Side-chain replacements in a minibinder against dihydrofolate reductase

The target is dihydrofolate reductase from Actinomycetes.

Target sequence: MRKLVYYVAVTLDGFIAAEDGTYDGFLFEGDHMTGIDYPDAVPTQAREALGLRDTPNRHFDTVLMGRNTYEVPGGLPSPYAHLRQIVVSTQVTGTPSDVEVVRSDVAGRVAALKEEDGLDIWLCGGGKLAAELLPQIDALRLKIHPVLFGRGIPLFDGKAGITKFRRTDAQLFESGVSFMTYERN

Starting binder sequence: MRFKDEEERRRFERFLRKRERYFRLLRELEELVKRGEFSEEIKRQLRYLRKAAKVIFDAAQRGYPVRILFMLLETFSREYFKLRKKVYES

The predicted pose of the binder on its target:
């Protein structure tokens, strides 16, 4: 069965972005830059700019985005054209044919996706969608950076009960970044 | 270039500093590869990084939002460090 994986960078104090949605406070240099080969998570604009357009998917074949994650200023209408693209929103309109908009019962849509054959489902963000889908999340793959934002978009932004995970992988880098995988008990 | 506030201007200035650092790192890697004997695969990957550097420079000139500029720069850095590792392990 395919897994819903929350794959994201996060600060020591639990933020995935600054209040304005920017993430340039994360470390873009260091040995952690070679630690995971996830070309699947590279957006179309960067894949084309860096000659990665035809790189095959290795981990994910589907991306699930909230509205603010999808509507990035200057971004393409199909930001991850190499993946099945699903946007969860009651407000998003005018999307291209390769972008599916889910307006209700996102948990039911995720359950249906998990029953299909394929690679895993990447929950890209943001914190509100992650909180809504917490019961459906099978794993957290966290890139924990040695920084504090102080304020920002939290990893889970909303109602969430106490939920236990088991750590199944840890990679520590000289840069101070740590890649941690937690799976649902 | 016009910015909506001082914070956006400071972010763009941080972008410019990081971009110049990575363009310098690319030039240093290019000099290393030029002086040695490396595969055509490594040379091709290096040419793609040079093209990507031009795309990033052009995007900044066109006034792309700073968030997009950092997304491009992050991906550039990842590909640079992957190639650098291959070069040093050759």
């Amino acid at each position: 069965m395919r897994k819903l994986v929350y794959y994201v960078a996060v600060t020591l104090d639990g933020f995935i972005a600054a209040e304005d949605g920017t993430y340039d406070g994360f470390l873009f240099e260091g040995d952690h830059m070679t630690g995971i080969d996830y070309p699947d998570a590279v957006p179309t604009q960067a894949r084309e700019a860096l000659g990665l357009r035809d790189t095959p998917n290795r981990h994910f074949d589907t991306v699930l985005m909230g509205r603010n994650t999808y509507e990035v200023p200057g971004g393409l209408p199909s930001p991850y054209a190499h993946l099945r693209q699903i946007v969860v929103s009651t407000q998003v309109t005018g999307t291209p044919s390769d972008v599916e908009v889910v307006r209700s019962d996102v948990a039911g849509r995720v359950a249906a996706l998990k029953e299909e054959d394929g690679l895993d489902i990447w929950l890209c963000g943001g914190g509100k969608l992650a909180a809504e889908l917490l019961p459906q999340i099978d794993a957290l793959r966290l890139k924990i950076h040695p920084v504090l934002f102080g304020r920002g978009i939290p990893l889970f932004d909303g109602k969430a009960g106490i939920t236990k995970f088991r750590r199944t992988d840890a990679q520590l880098f000289e840069s101070g970044v740590s890649f941690m995988t937690y799976e649902r008990n | 270039m016009r910015f909506k506030d001082e914070e956006e201007r400071r972010r763009f200035e941080r972008f410019l500093r990081k971009r110049e650092r990575y363009f310098r790192l690319l030039r240093e890697l290019e000099e290393l590869v030029k002086r040695g004997e490396f595969s055509e695969e490594i040379k091709r990957q290096l040419r793609y990084l040079r093209k990507a550097a031009k795309v990033i420079f052009d995007a900044a000139q066109r006034g792309y939002p700073v968030r997009i500029l950092f997304m491009l720069l992050e991906t550039f850095s990842r590909e640079y460090f992957k190639l650098r590792k291959k070069v040093y392990e050759s």

All structures and binding effects described here are computed, and none has been measured in an experiment.

The first step is E74T, in the binder's third helix, where E74 hydrogen-bonds to target Y23 and packs against target F28. Introducing E74T sharply decreases predicted affinity. The variant has no reliable bound position, perhaps because threonine is too short to reach these loop residues. The starting sequence remains the working design.

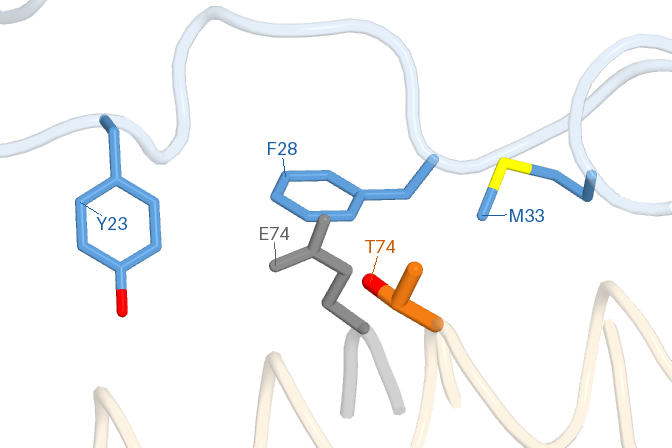
E74T beside target Y23, F28 and M33, with the old side chain gray, the new one orange and target residues blue. The close-ups each come from a single predicted structure, whose polar contacts are dashed; the text counts only contacts that most of the models share.

Further along that helix, E79L replaces a glutamate resting against target L52. In modeled binding, the variant is impaired. L79 finds no steady partner, and binder A52 and F76 lose target L50, although binder L72 gains it. A hydrophobic neighbor evidently does not guarantee that leucine will fit, and E79 stays.

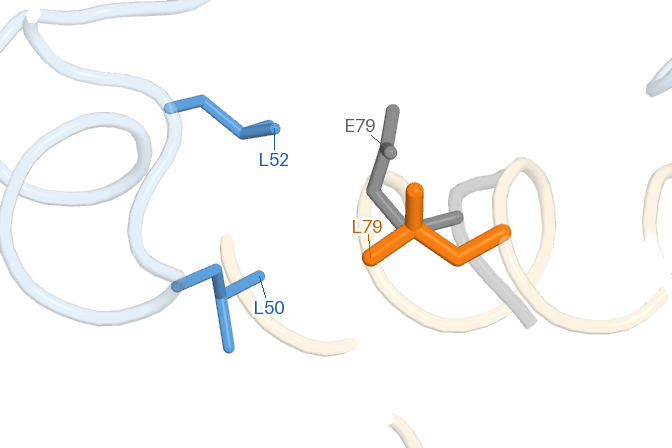
E79L with target L50 and L52.

Next comes R78K, also in helix 3. The arginine packs against target M33 and lies near the like-charged target K143. The prediction flags a large possible affinity loss, with no dependable placement of the binder. Lysine preserves the charge, so arginine's length or flat guanidinium group may be what matters.

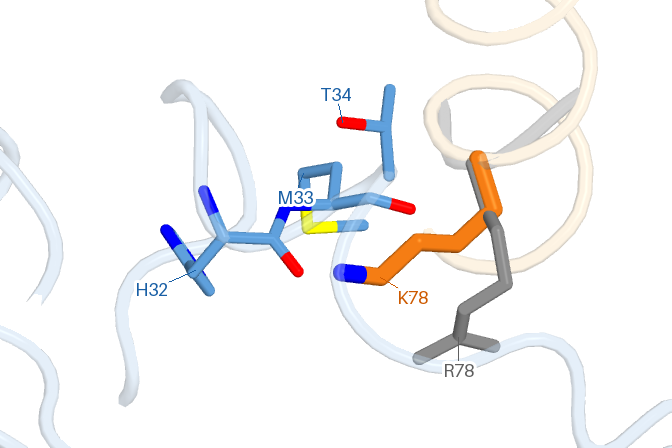
R78K overlaid on the earlier pose, with target H32, M33 and T34.

T75M enlarges a helix 3 residue that sits against A46 and L50 of a target helix. It makes for a much worse predicted binder, whose position is uncertain. Methionine probably needs more room than this closely packed site offers, and threonine is retained.

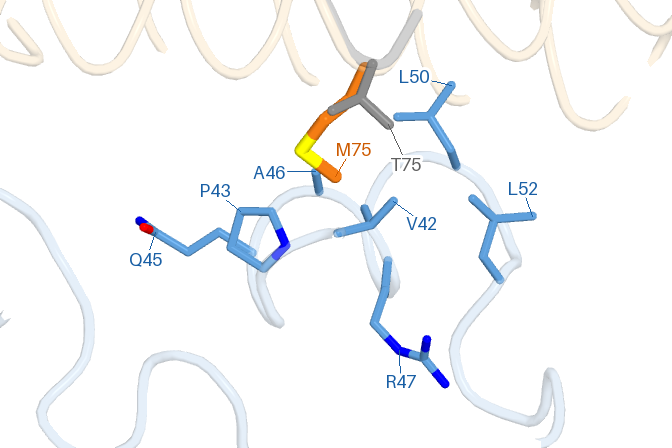
T75M overlaid on the earlier pose, with target V42, P43, Q45, A46, R47, L50 and L52.

In helix 2, V55M replaces a valine touching target A49. With this replacement, modeled binding appears essentially unaffected. Methionine touches the same alanine and nothing more, suggesting that its extra length goes unused. The working design keeps valine.

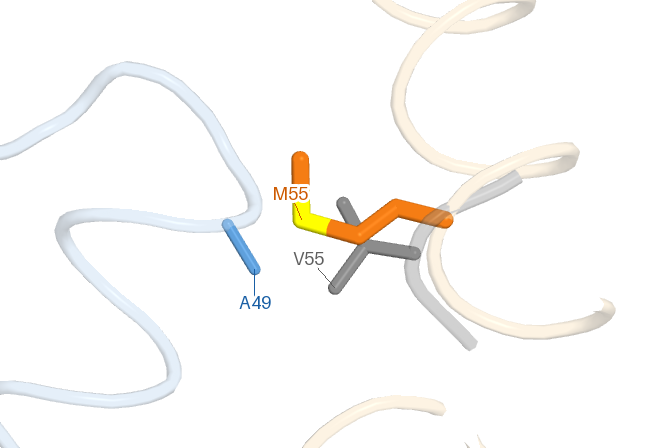
V55M with target A49.

F81L alters a helix 3 phenylalanine that packs against target E29 and M33. Introducing leucine greatly decreases predicted affinity and leaves the binding arrangement unresolved. Leucine is hydrophobic too, but may lack the broad, flat surface needed to span both residues.

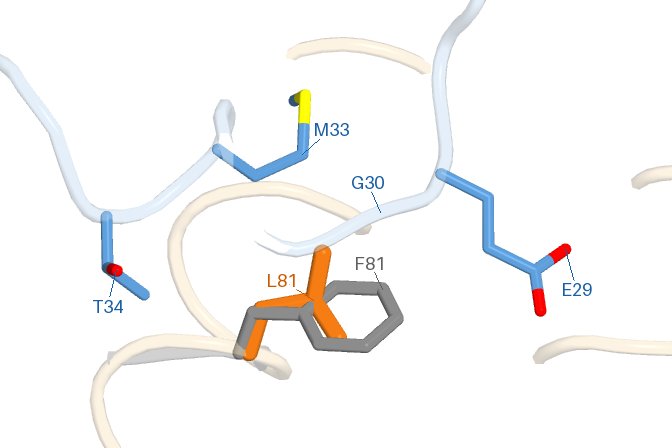
F81L overlaid on the earlier pose, with target E29, G30, M33 and T34.

R78L removes the charge from the binder position next to target M33 and K143. The variant's computed binding is severely impaired, and no trustworthy complex emerges. Any relief of repulsion from K143 seems insufficient. Together with the lysine result, this suggests that neither charge nor hydrophobicity alone can stand in for arginine, which stays.

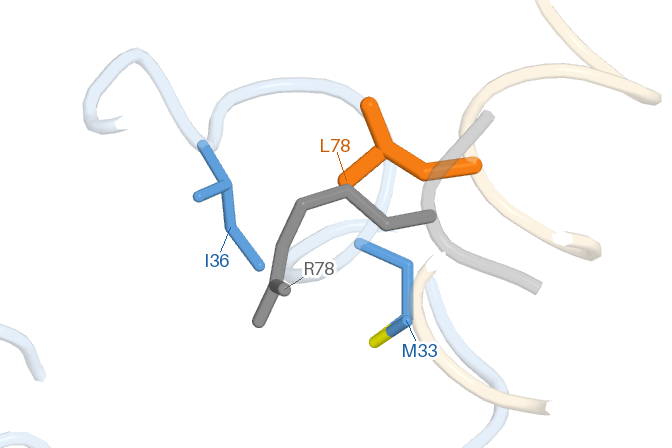
R78L with target M33 and I36.

In helix 1, Y22F removes the hydroxyl from a tyrosine that hydrogen-bonds to the backbone of target F28 and packs against target E29. Here the prediction points to a large possible affinity gain. F22 itself has no steady target contact in this model. Elsewhere, binder R11, K18 and A52 gain packing against target D20, D24 and A49, respectively, while binder I68 and T75 each lose a contact. The hydroxyl may have constrained how the binder settles, but the contacts do not clearly explain the gain. Y22F joins the working design.

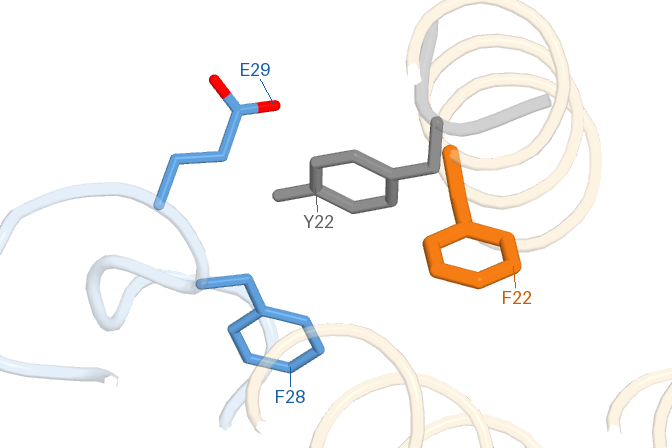
Y22F with target F28 and E29.

On this new background, F81N puts a small amide in place of the ring lying against target E29 and M33. The result is a far worse predicted binder with no well-defined placement. Asparagine is smaller and more polar, and probably covers the methionine poorly.

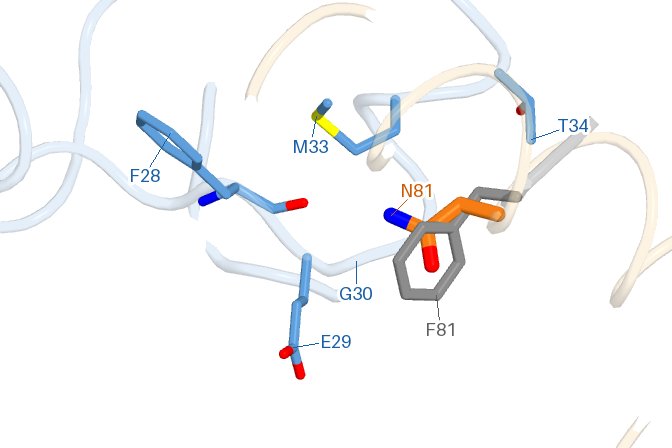
F81N overlaid on the earlier pose, with target F28, E29, G30, M33 and T34.

K18W changes a helix 1 lysine that packs against target D24 and F28. With tryptophan present, modeled binding appears diminished. W18 keeps F28 but trades D24 for target E29. Binder R78 gains a salt bridge to target D37, while binder A52 and E79 lose contacts. A flexible, positive side chain plausibly suits this acidic loop better than a bulky ring, and lysine is kept.

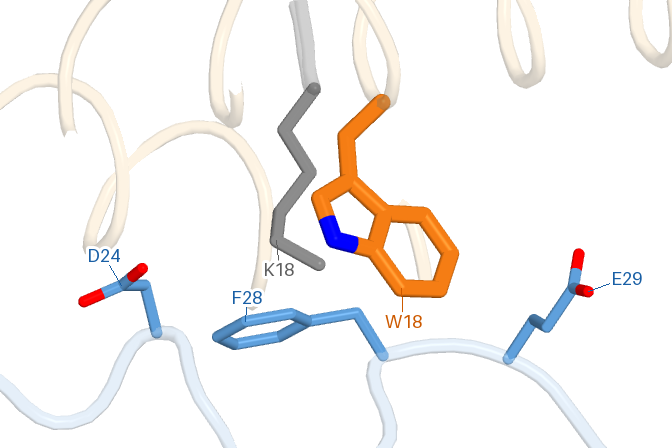
K18W with target D24, F28 and E29.

L73A shortens a helix 3 leucine that only grazes target F28. Introducing alanine markedly decreases predicted affinity, and the binder has no convincing position. So slight a contact does not explain the loss; the leucine may instead support the binder's own fold.

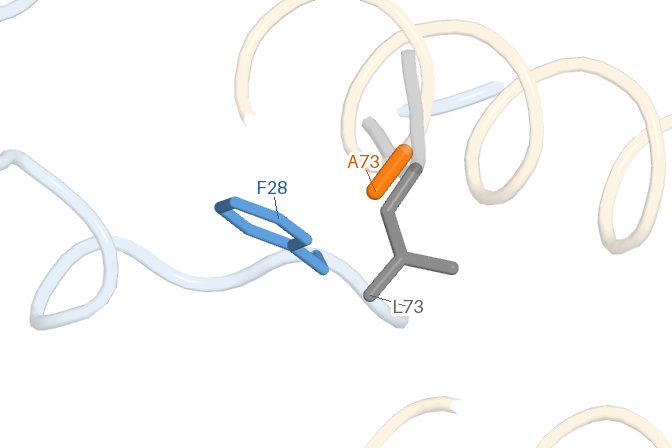
L73A overlaid on the earlier pose, with target F28.

F81R places a positive charge where the binder's phenylalanine meets target E29 and M33. Predicted binding is heavily impaired, with no reliable docking arrangement. Although arginine could in principle pair with E29, it seems unable to replace the ring's nonpolar packing.

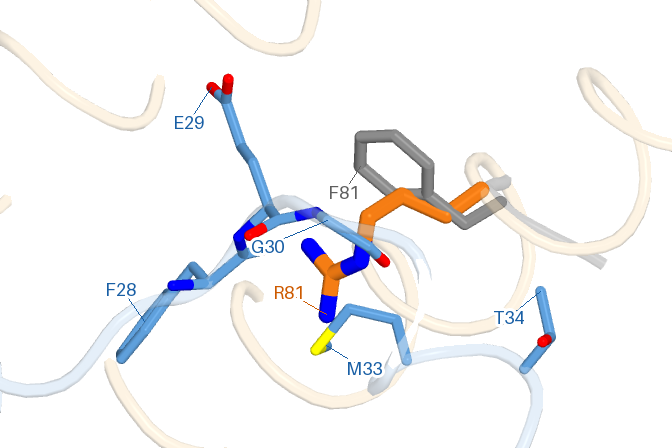
F81R overlaid on the earlier pose, with target F28, E29, G30, M33 and T34.

F76N replaces a helix 3 ring that contacts target A46 and L50. The modeling signals a large possible affinity loss and cannot place the binder with confidence. These target side chains offer no hydrogen-bond partners, so an amide is probably a poor exchange for hydrophobic cover.

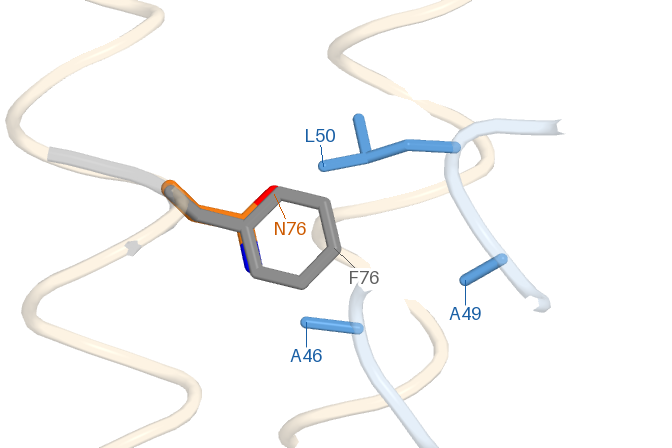
F76N overlaid on the earlier pose, with target A46, A49 and L50.

In helix 2, A52R lengthens an alanine nestled against target A49 and L50. It makes for a worse predicted binder. R52 packs against L50 and hydrogen-bonds to its backbone, but the binder shifts. Binder I68 and L72 gain contacts, while binder Y48 loses target L50 and binder T75 loses target V42 and A46. The new bond apparently fails to repay the disturbed packing, so alanine remains.

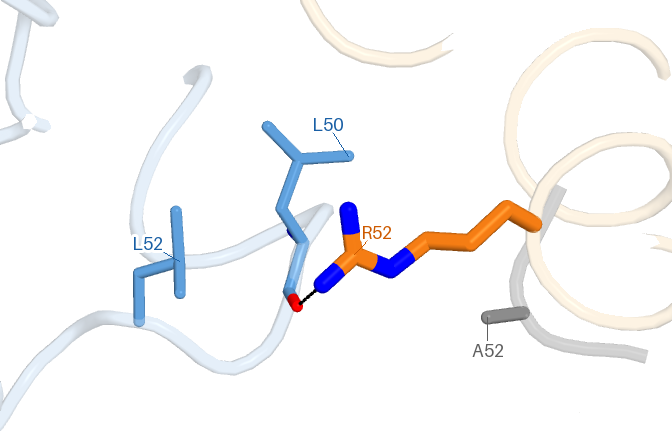
A52R with target L50 and L52, the old binder overlaid on the new pose.

F81I puts a branched aliphatic side chain at the binder position facing target E29 and M33. In its presence, computed binding appears greatly diminished, and the complex is poorly defined. Since leucine, asparagine and arginine fare similarly, the site probably depends on aromatic shape as well as hydrophobicity.

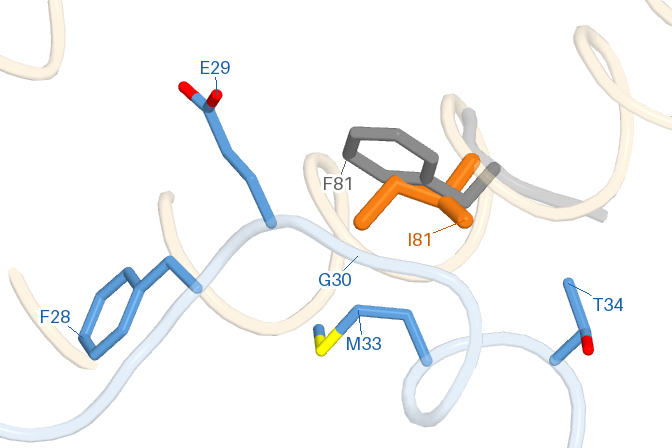
F81I overlaid on the earlier pose, with target F28, E29, G30, M33 and T34.

E74Y replaces the helix 3 glutamate that hydrogen-bonds to target Y23 and packs against target F28. Introducing tyrosine increases predicted affinity. Y74 gives up the hydrogen bond but packs against both F28 and target M33. Binder M71 gains target Q45 and A46, and binder I68 regains target G74, while binder K18, Y48 and A52 each lose a contact. The hydrogen bond thus seems dispensable when a large ring fills the space, which threonine could not do. E74Y enters the working design.

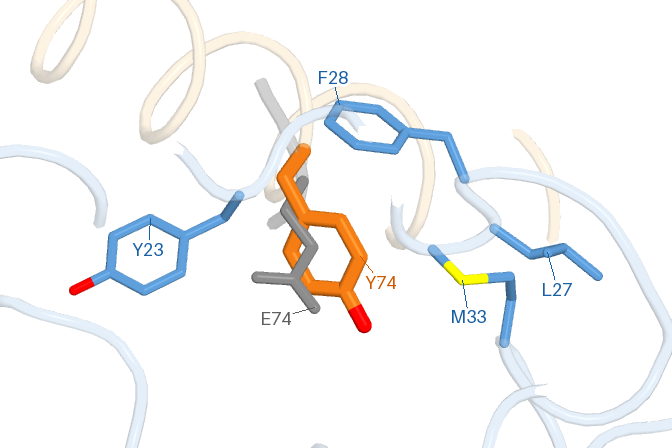
E74Y with target Y23, L27, F28 and M33.

The best design therefore carries Y22F and E74Y. It is predicted to bind far better than the start, with a confidently modeled interface in which F22 now packs against target F28 and E29.

Final binder sequence: MRFKDEEERRRFERFLRKRERFFRLLRELEELVKRGEFSEEIKRQLRYLRKAAKVIFDAAQRGYPVRILFMLLYTFSREYFKLRKKVYES

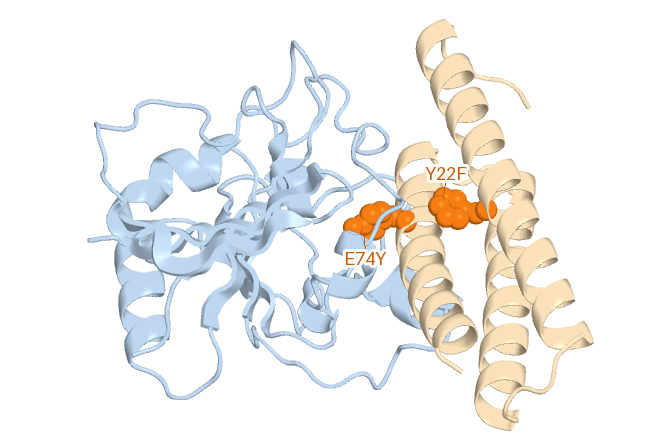
The final complex, with the target pale blue, the binder pale orange and the Y22F and E74Y side chains as orange spheres.

For this target, the predictions favor a binder whose third helix carries most of the interface. Around target F28, E29 and M33, they favor aromatic rings: tyrosine at binder position 74 and phenylalanine at 81, joined by phenylalanine at 22 from helix 1. Position 78 is best left as arginine, which in the final model packs against target M33 and forms a salt bridge with target D37. Near target A46, A49 and L50, the preference is for compact residues at binder positions 52 and 75, with F76 and E79 retained; position 55 tolerates valine or methionine. Binder R11, R14 and R21 pair with the acidic target residues D20, D24 and E29, although these pairings were not varied.

The predictions argue against replacing the rings at 76 and 81 with nonaromatic residues, shortening 73 or 74, and adding bulk at 18, 52 or 75. Throughout, a snug fit appears to count for more than any single hydrogen bond.